The binder covers a mostly helical patch of the aspartate/homoserine dehydrogenase NAD-binding domain-containing protein from Gammaproteobacteria. One stretch of this surface is rich in glutamate, while another runs from a proline past hydrophobic side chains to a glutamine and an asparagine. Nothing here has been tested at the bench: structures and effects on binding alike are computed.

The target sequence is: MADDTVNGDIRVALVGLGEIGELFAEMLLEQTQVKNAPVKIVAVADRHLDSPIALGFAQNNIPVFEDALDLVDLGDKVDIIFNLTENPSVDVSMNLRLMKNKNRHTVIVPVMVAKLLQVFFAD

The starting binder, a nanobody, is: QVQLVESGGGLVQAGGSLRLSCAASGFLGENNVMAWYRQAPGKEREWVAAIISKDGETKYADSVKGRFTISRDNAKNTVYLQMNSLKPEDTAVYYCYVFDGRRYWGQGTQVTVSA

This is the structural model for those sequences.
Amino acid sequence: MADDTVNGDIRVALVGLGEIGELFAEMLLEQTQVKNAPVKIVAVADRHLDSPIALGFAQNNIPVFEDALDLVDLGDKVDIIFNLTENPSVDVSMNLRLMKNKNRHTVIVPVMVAKLLQVFFAD
Amino acid sequence: QVQLVESGGGLVQAGGSLRLSCAASGFLGENNVMAWYRQAPGKEREWVAAIISKDGETKYADSVKGRFTISRDNAKNTVYLQMNSLKPEDTAVYYCYVFDGRRYWGQGTQVTVSA
């Protein structure tokens, strides 16, 4: 029996690289790069493509999109999209695009879940 | 632990120039971005300029293009901001920022541009 859970990473995308998004990204990068968690950031979206953190992602070959819907349009190659913008209309628009694309795989996660996760990893 | 120390701020007349420096002490990840932000009184902190370690590429906010130049000295882990043709609108506390997977901020240096 093949052990697909050992060989497969959870593919994550992040929307919003403001203060909350930067903190969440920092936490996630520590888990993936230092602690070897089976999670991979495969794309991010932020309106400010030239911001220092967006440039940091691009430098590391992680695509940065201007529009969150571009993340949804990556299809079932993305398992989870975190909405880190504190704007619930972004959740709504991404979920509508998932339905339009007939994507039953990708999950959109609201910012409060990201904040909860940060509590568990905060010092 | 990386610590960032800015210097070079001060008072200057409009049209003048200043050069800010930011020295990073401690171990900094190889793939990093060094940048300057600024915050004027009563305003949100805003990005000004960035330089990418991988290829030395630079980026600038529209408000400073053509007037400000960011550069770095990799041997000294130091980033510079040359500010020319300064305007009163450039008055702010300038903060050094580094991202190498973790975010680091300096304590800030005051730049005041008098009319």
């Amino acid at each position: 029996m093949a052990d697909d859970t050992v060989n497969g990473d959870i593919r994550v995308a992040l929307v919003g690289l403001g203060e909350i998004g930067e903190l969440f990204a920092e936490m996630l990068l520590e888990q993936t790069q230092v602690k070897n968690a089976p999670v991979k950031i495969v794309a991010v979206a932020d309106r400010h493509l030239d911001s220092p953190i967006a440039l940091g992602f691009a430098q590391n070959n992680i695509p940065v999109f201007e529009d969150a819907l571009d993340l949804v349009d990556l299809g079932d190659k993305v398992d989870i999209i975190f909405n880190l913008t504190e704007n619930p209309s972004v959740d709504v628009s991404m979920n509508l695009r998932l339905m339009k694309n007939k994507n039953r795989h990708t999950v959109i996660v609201p910012v409060m879940v990201a904040k909860l996760l940060q509590v568990f990893f905060a010092d | 632990q990386v610590q960032l120390v800015e210097s070079g701020g001060g008072l200057v007349q409009a049209g003048g120039s200043l050069r800010l420096s930011c020295a990073a002490s401690g171990f900094l990840g190889e793939n990093n971005v060094m940048a300057w932000y600024r915050q004027a009184p009563g305003k949100e902190r805003e990005w000004v300029a960035a330089i990418i370690s991988k290829d030395g590429e630079t980026k600038y906010a529209d408000s400073v293009k053509g007037r400000f130049t960011i550069s770095r000295d990799n041997a000294k882990n130091t980033v510079y901001l040359q500010m020319n043709s300064l305007k009163p609108e450039d008055t702010a506390v300038y903060y050094c920022y580094v991202f190498d997977g973790r975010r680091y901020w300096g304590q800030g240096t005051q730049v005041t541009v008098s009319a």

Residues are numbered sequentially along each chain, not by an antibody scheme. At the outset, the binder's CDR1 and CDR2 meet the target's P52, L55, Q59 and N60, its framework rests against D50 and P52, and its CDR3 reaches from P52 across to E22 and E26. Each mutant makes one change to the parent, meaning the best design so far.

## N31H in CDR1

What is your call on N31H: keep, cut or indifferent? Indifferent; predicted binding is about flat. The binder's N31 hydrogen bonds to the target's N60, whereas histidine lies against the neighbouring Q59. The binder's K59 also picks up a salt bridge to the target's D50. The new contacts may roughly offset the lost bond, and the parent keeps N31.

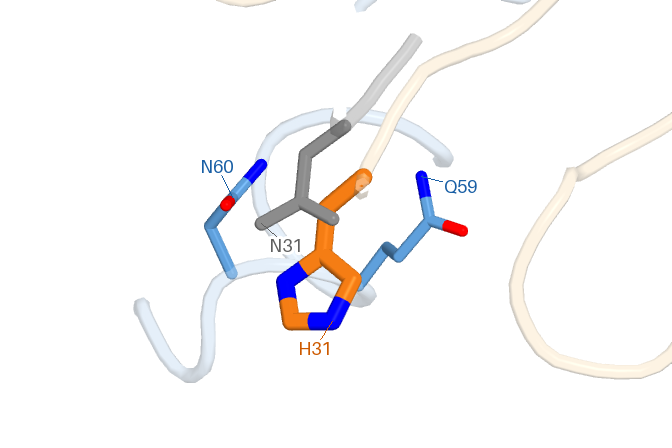
N31H beside the target's Q59 and N60, with the old side chain gray, the new one orange and target residues blue. Throughout, dashed lines are the polar contacts of just the one model drawn; some don't hold up in repeat predictions, and the text doesn't count them.

## G101A in CDR3

Does G101A enhance binding to the target? No, it is predicted to reduce binding. The binder's G101 only grazes the target's E26 and L29, and alanine does no more than brush L29 and Q33. Despite some gains, including the salt bridge to D50, the binder loses hydrogen bonds from N31, Y97 and R103 to the target's N60, E22 and E26. The methyl group seems to unsettle the fit while offering little in return, so glycine stays.

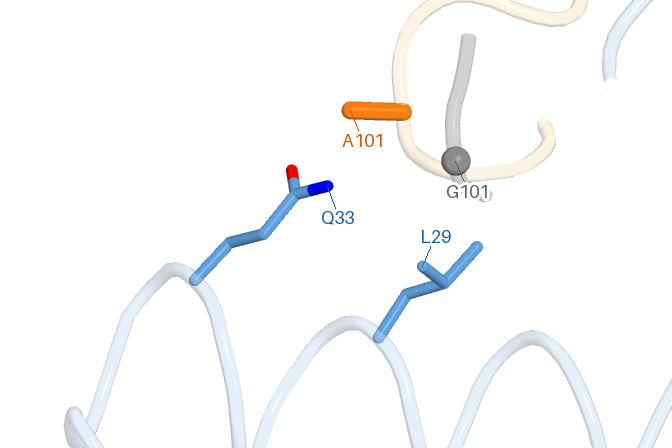
G101A with the target's L29 and Q33.

## A35V in CDR1

Does A35V make this a better binder? No, the prediction is a worse one. Both side chains sit against the target's P52, but with valine the binder shifts its pose. Its A50 and F99 find new packing, while its V33 leaves the target's P52 and L55 and its N31 loses the bond to N60. There is probably too little room for a branched side chain here, and alanine is retained.

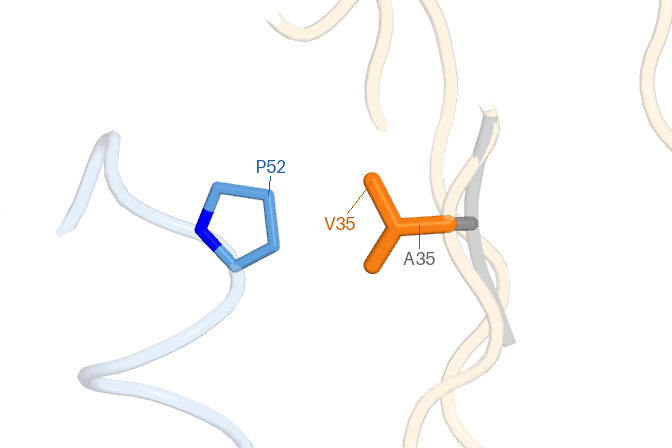
A35V at the target's P52, with the old binder laid onto the new pose.

## I52T in CDR2

Is I52T a gain, a loss or neutral for binding? A predicted gain. The binder's I52 touches the target's L55 and Q59, and the smaller, more polar threonine keeps only Q59. Meanwhile, the binder's A50 settles against the target's P52 and its K59 pairs with D50. That salt bridge also appears in N31H and G101A, so it is unlikely to be the whole explanation; less bulk may let CDR2 sit more comfortably. T52 is carried forward.

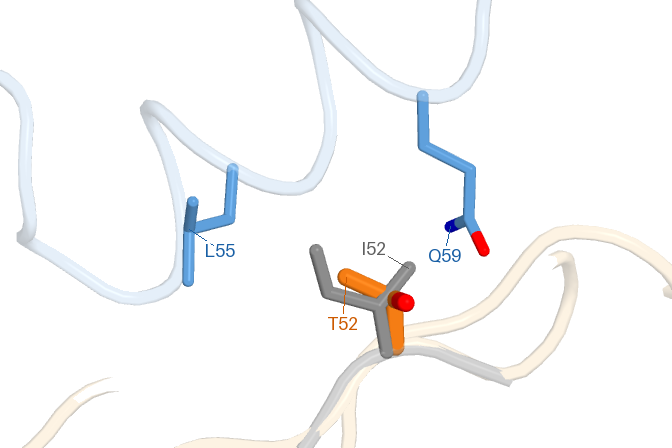
I52T beside the target's L55 and Q59.

## G101K in CDR3

Should G101K be kept or cut, or does it not matter? Cut; computed binding worsens. Lysine reaches the target's Q33, beyond glycine's faint contacts with E26 and L29, but forms no hydrogen bond or salt bridge. The binder's F99 gains packing, yet the N31 bond to the target's N60 and the R103 backbone bond to E26 disappear, as they do with alanine. Simply touching Q33 apparently does not cover that cost, and the parent stands.

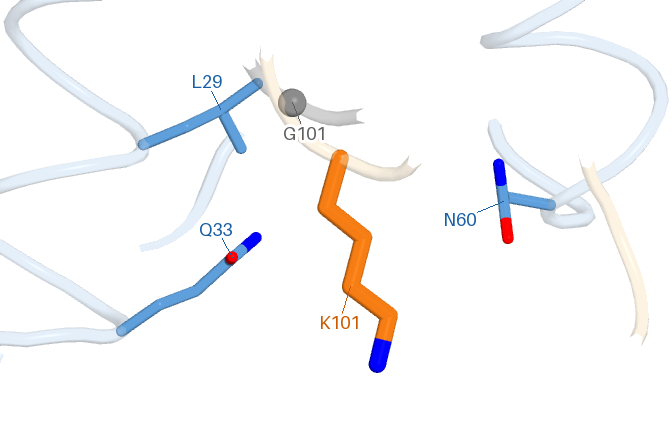
G101K with the target's L29, Q33 and N60.

## V33I in CDR1

Is binding enhanced by V33I? No, it is expected to weaken. Isoleucine keeps valine's contacts with the target's P52 and L55 and adds G56, while the binder's T52 and E57 come against L55. These contacts do not explain the decline, though crowding is possible. Valine stays.

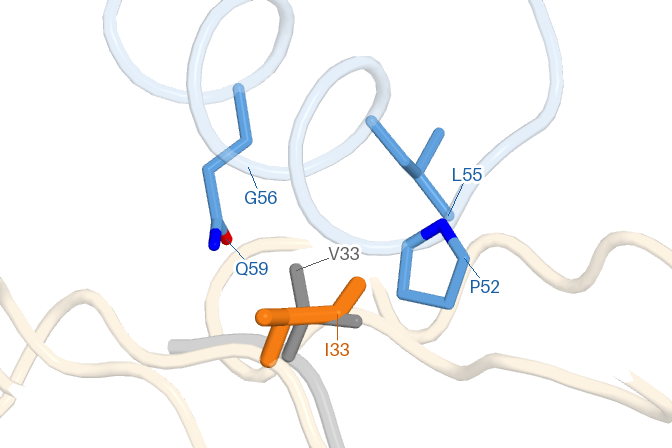
V33I among the target's P52, L55, G56 and Q59.

## N32H in CDR1

Is the binder any better with N32H? No, it is predicted to be about the same. The binder's residue 32 hydrogen bonds to the target's Q59 through backbone both before and after the change. That probably makes the side chain less important, and the parent keeps N32.

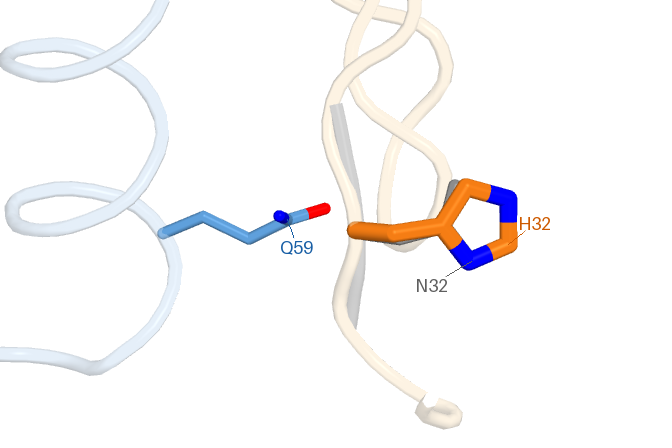
N32H next to the target's Q59.

## Y97D in CDR3

How would you label Y97D: gain, loss or neutral? A large predicted loss. The binder's Y97 spans both stretches of the site, packing on the target's P52 and hydrogen bonding to E22. With aspartate, the complex cannot be placed reliably, so there are no new contacts to interpret. A short, negatively charged side chain would plausibly give up the ring's packing and repel E22. The change is dropped.

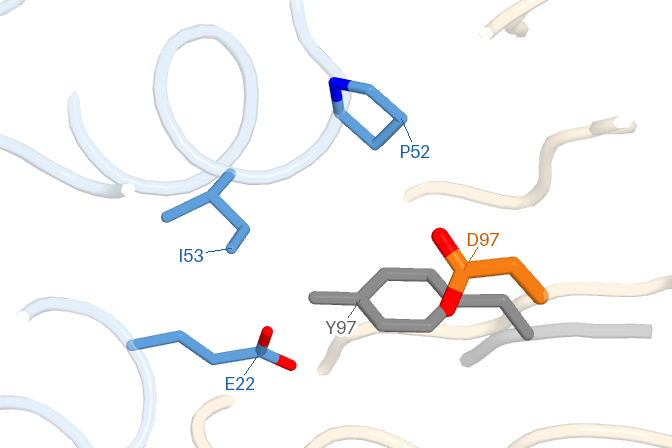
Y97D with the target's E22, P52 and I53.

## A50F in CDR2

Keep, cut or indifferent: where does A50F fall? Cut; modelled binding worsens sharply. The binder's A50 touches just the target's P52, whereas phenylalanine spreads over D50, S51, P52 and L55. The pose moves, and although the binder's Y37 gains a hydrogen bond to the target's E22, its N32 and S53 lose their backbone bonds to Q59. The ring appears to pry the binder out of register, so alanine remains.

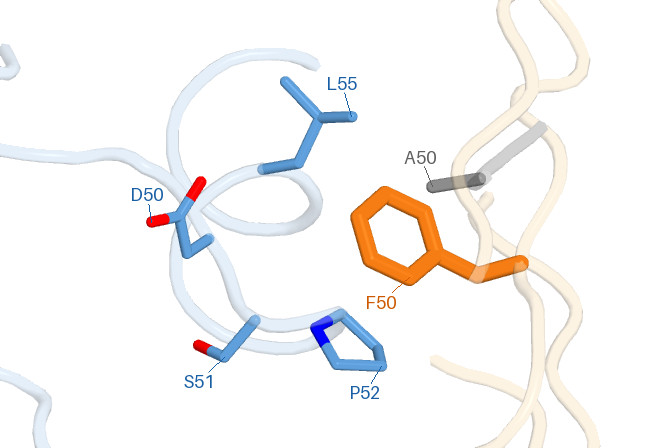
A50F against the target's D50, S51, P52 and L55.

## N31I in CDR1

Does the N31I mutant bind the target more strongly? No, its predicted binding is much reduced. Isoleucine cannot make asparagine's side-chain hydrogen bond to the target's N60 and finds no lasting contact of its own. The binder's R103 also loses its backbone bond to the target's E26. Since histidine is tolerated without the N60 bond, this position seems to need a polar side chain that stays engaged with Q59 or N60. N31 is retained.

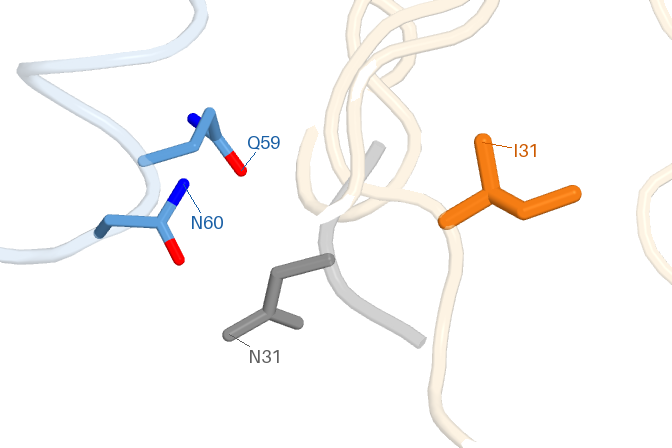
N31I near the target's Q59 and N60.

## F99W in CDR3

Does F99W make for a better binder? Yes, the prediction says it does. In the parent, the binder's F99 packs only on the target's I53. Tryptophan holds that contact and extends to A25, E26 and L29, so its broader ring probably fills a partly hydrophobic space between the helices. This seems to outweigh the binder's A50 leaving the target's P52 and its T52 leaving Q59. The parent now carries I52T and F99W.

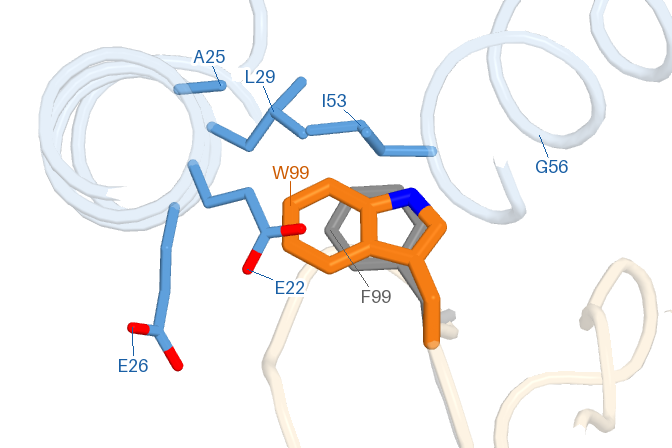
F99W among the target's E22, A25, E26, L29, I53 and G56.

## Y97K in CDR3

Does Y97K count as a gain, a loss or neutral? A loss, as computed. Lysine replaces tyrosine's hydrogen bond to the target's E22 with a salt bridge, but gives up P52. The binder's R103 loses its own salt bridge to E22, and its W99 trades the target's A25 and E26 for G56 and F57. Matching the charge probably makes this milder than aspartate, without replacing the ring. Tyrosine stays.

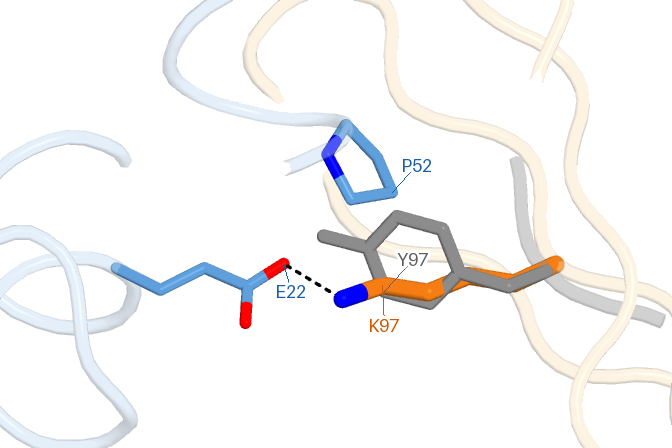
Y97K with the target's E22 and P52.

## G101N in CDR3

What is the call on G101N: keep, cut or indifferent? Keep; predicted binding improves. Where glycine only skims the target, asparagine packs on L29 and hydrogen bonds to Q33. The binder's R102 gains a salt bridge to the target's E26 and its T52 meets L55, though W99 lets go of A25. The amide bond to Q33 may be what alanine and lysine lack, although they were tried on earlier parents. N101 joins T52 and W99 in the parent.

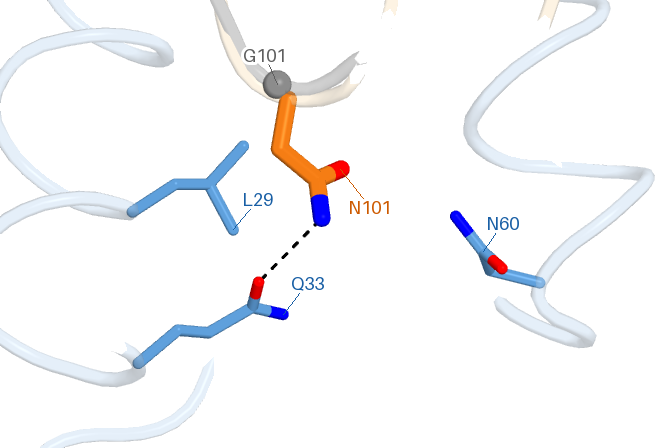
G101N with the target's L29, Q33 and N60.

## A35L in CDR1

Does A35L enhance binding? No, it is predicted to reduce it greatly. Leucine touches the target's P52 just as alanine does, but the binder's V33 and Y37 both lose that proline, and its T52 loses L55. A new salt bridge from the binder's R103 to the target's E26 is not enough to compensate. As with valine, extra bulk seems to push P52 away from the residues that cradle it. Alanine is kept.

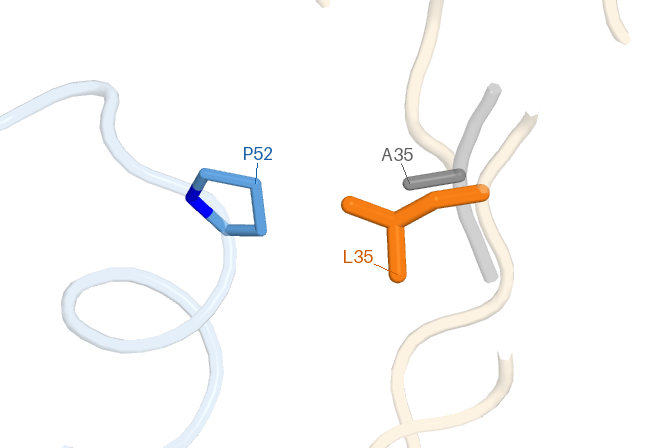
A35L at the target's P52.

## Y97I in CDR3

Would Y97I give a better binder? No, a far worse one is expected. Isoleucine holds neither of tyrosine's partners, the target's E22 and P52, and makes no other stable contact. The binder's R103 takes up a salt bridge to the target's E26, but R102 loses its own, W99 slips off E26, and K59 loses its salt bridge to D50. A greasy side chain alone apparently cannot replace tyrosine's reach and polar tip, so the parent stands.

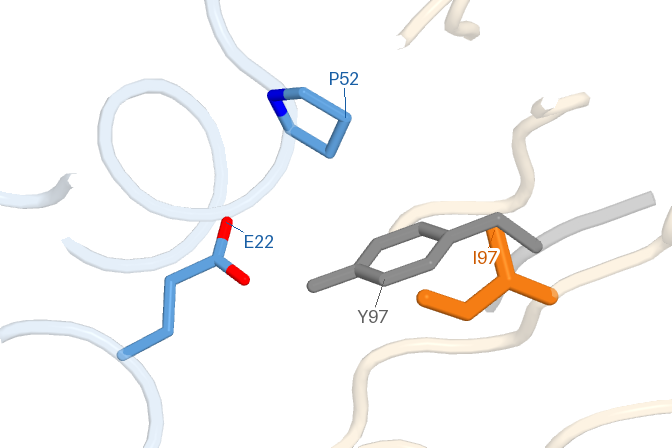
Y97I with the target's E22 and P52.

## T52Y in CDR2

Gain, loss or neutral: which describes T52Y? A large loss in modelled binding. Tyrosine lies on the target's L55, as threonine does in this parent, while the binder's K59 loses its salt bridge to the target's D50. That alone hardly explains so steep a fall, but the result fits the preference for less bulk suggested by I52T. Threonine stays.

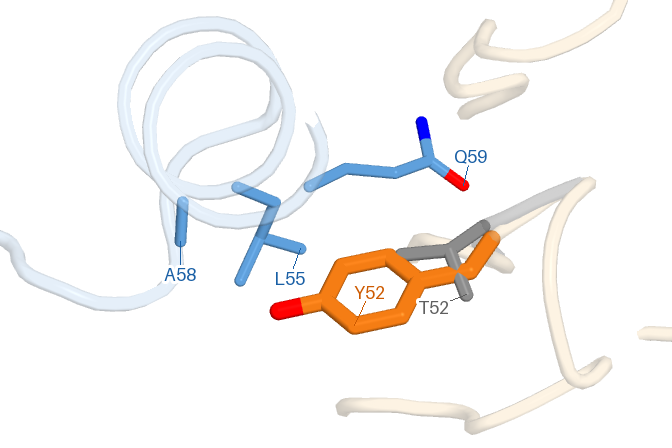
T52Y beside the target's L55, A58 and Q59.

## What this target wants

The best design carries I52T, F99W and G101N. It is predicted to bind far better than the starting nanobody, with a confidently modelled interface.

Its sequence is: QVQLVESGGGLVQAGGSLRLSCAASGFLGENNVMAWYRQAPGKEREWVAAITSKDGETKYADSVKGRFTISRDNAKNTVYLQMNSLKPEDTAVYYCYVWDNRRYWGQGTQVTVSA

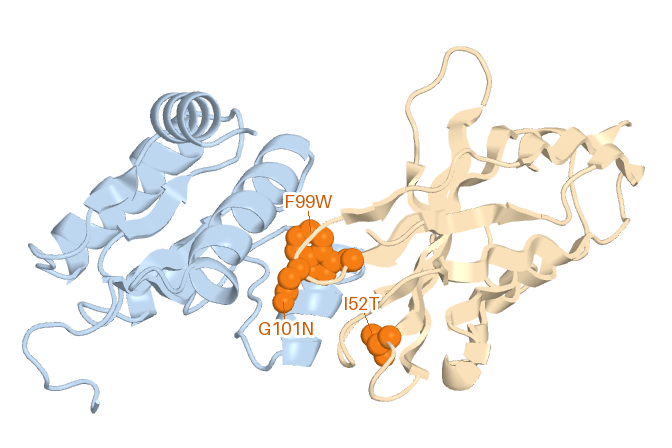
The whole final complex, with the target pale blue, the binder pale orange and the side chains that differ from the start as orange spheres.

The predictions favor a close fit around the target's P52 and L55. The binder's Y37 and W47 supply aromatic contacts to the proline, while the nearby positions do best with small side chains: valine at 33, alanine at 35 and 50, and threonine at 52. At the target's Q59 and N60, they favor a polar residue at binder position 31, either asparagine or histidine, and preserving the backbone hydrogen bonds of binder residues 32, 53 and 54.

In CDR3, the predictions favor tyrosine at 97 to link the target's P52 and E22, tryptophan at 99 to cover E26, L29 and I53, and asparagine at 101 to bond with Q33. Positive charges complement the acidic surface: the binder's R102 pairs with the target's E26, R103 with E19 and E22, and CDR2's K59 with D50, though none of these three binder positions was varied.

The changes to avoid, as modelled, are added bulk at binder positions 33, 35, 50 and 52, isoleucine at 31, alanine or lysine at 101, and trading the tyrosine at 97 for a charged or aliphatic side chain.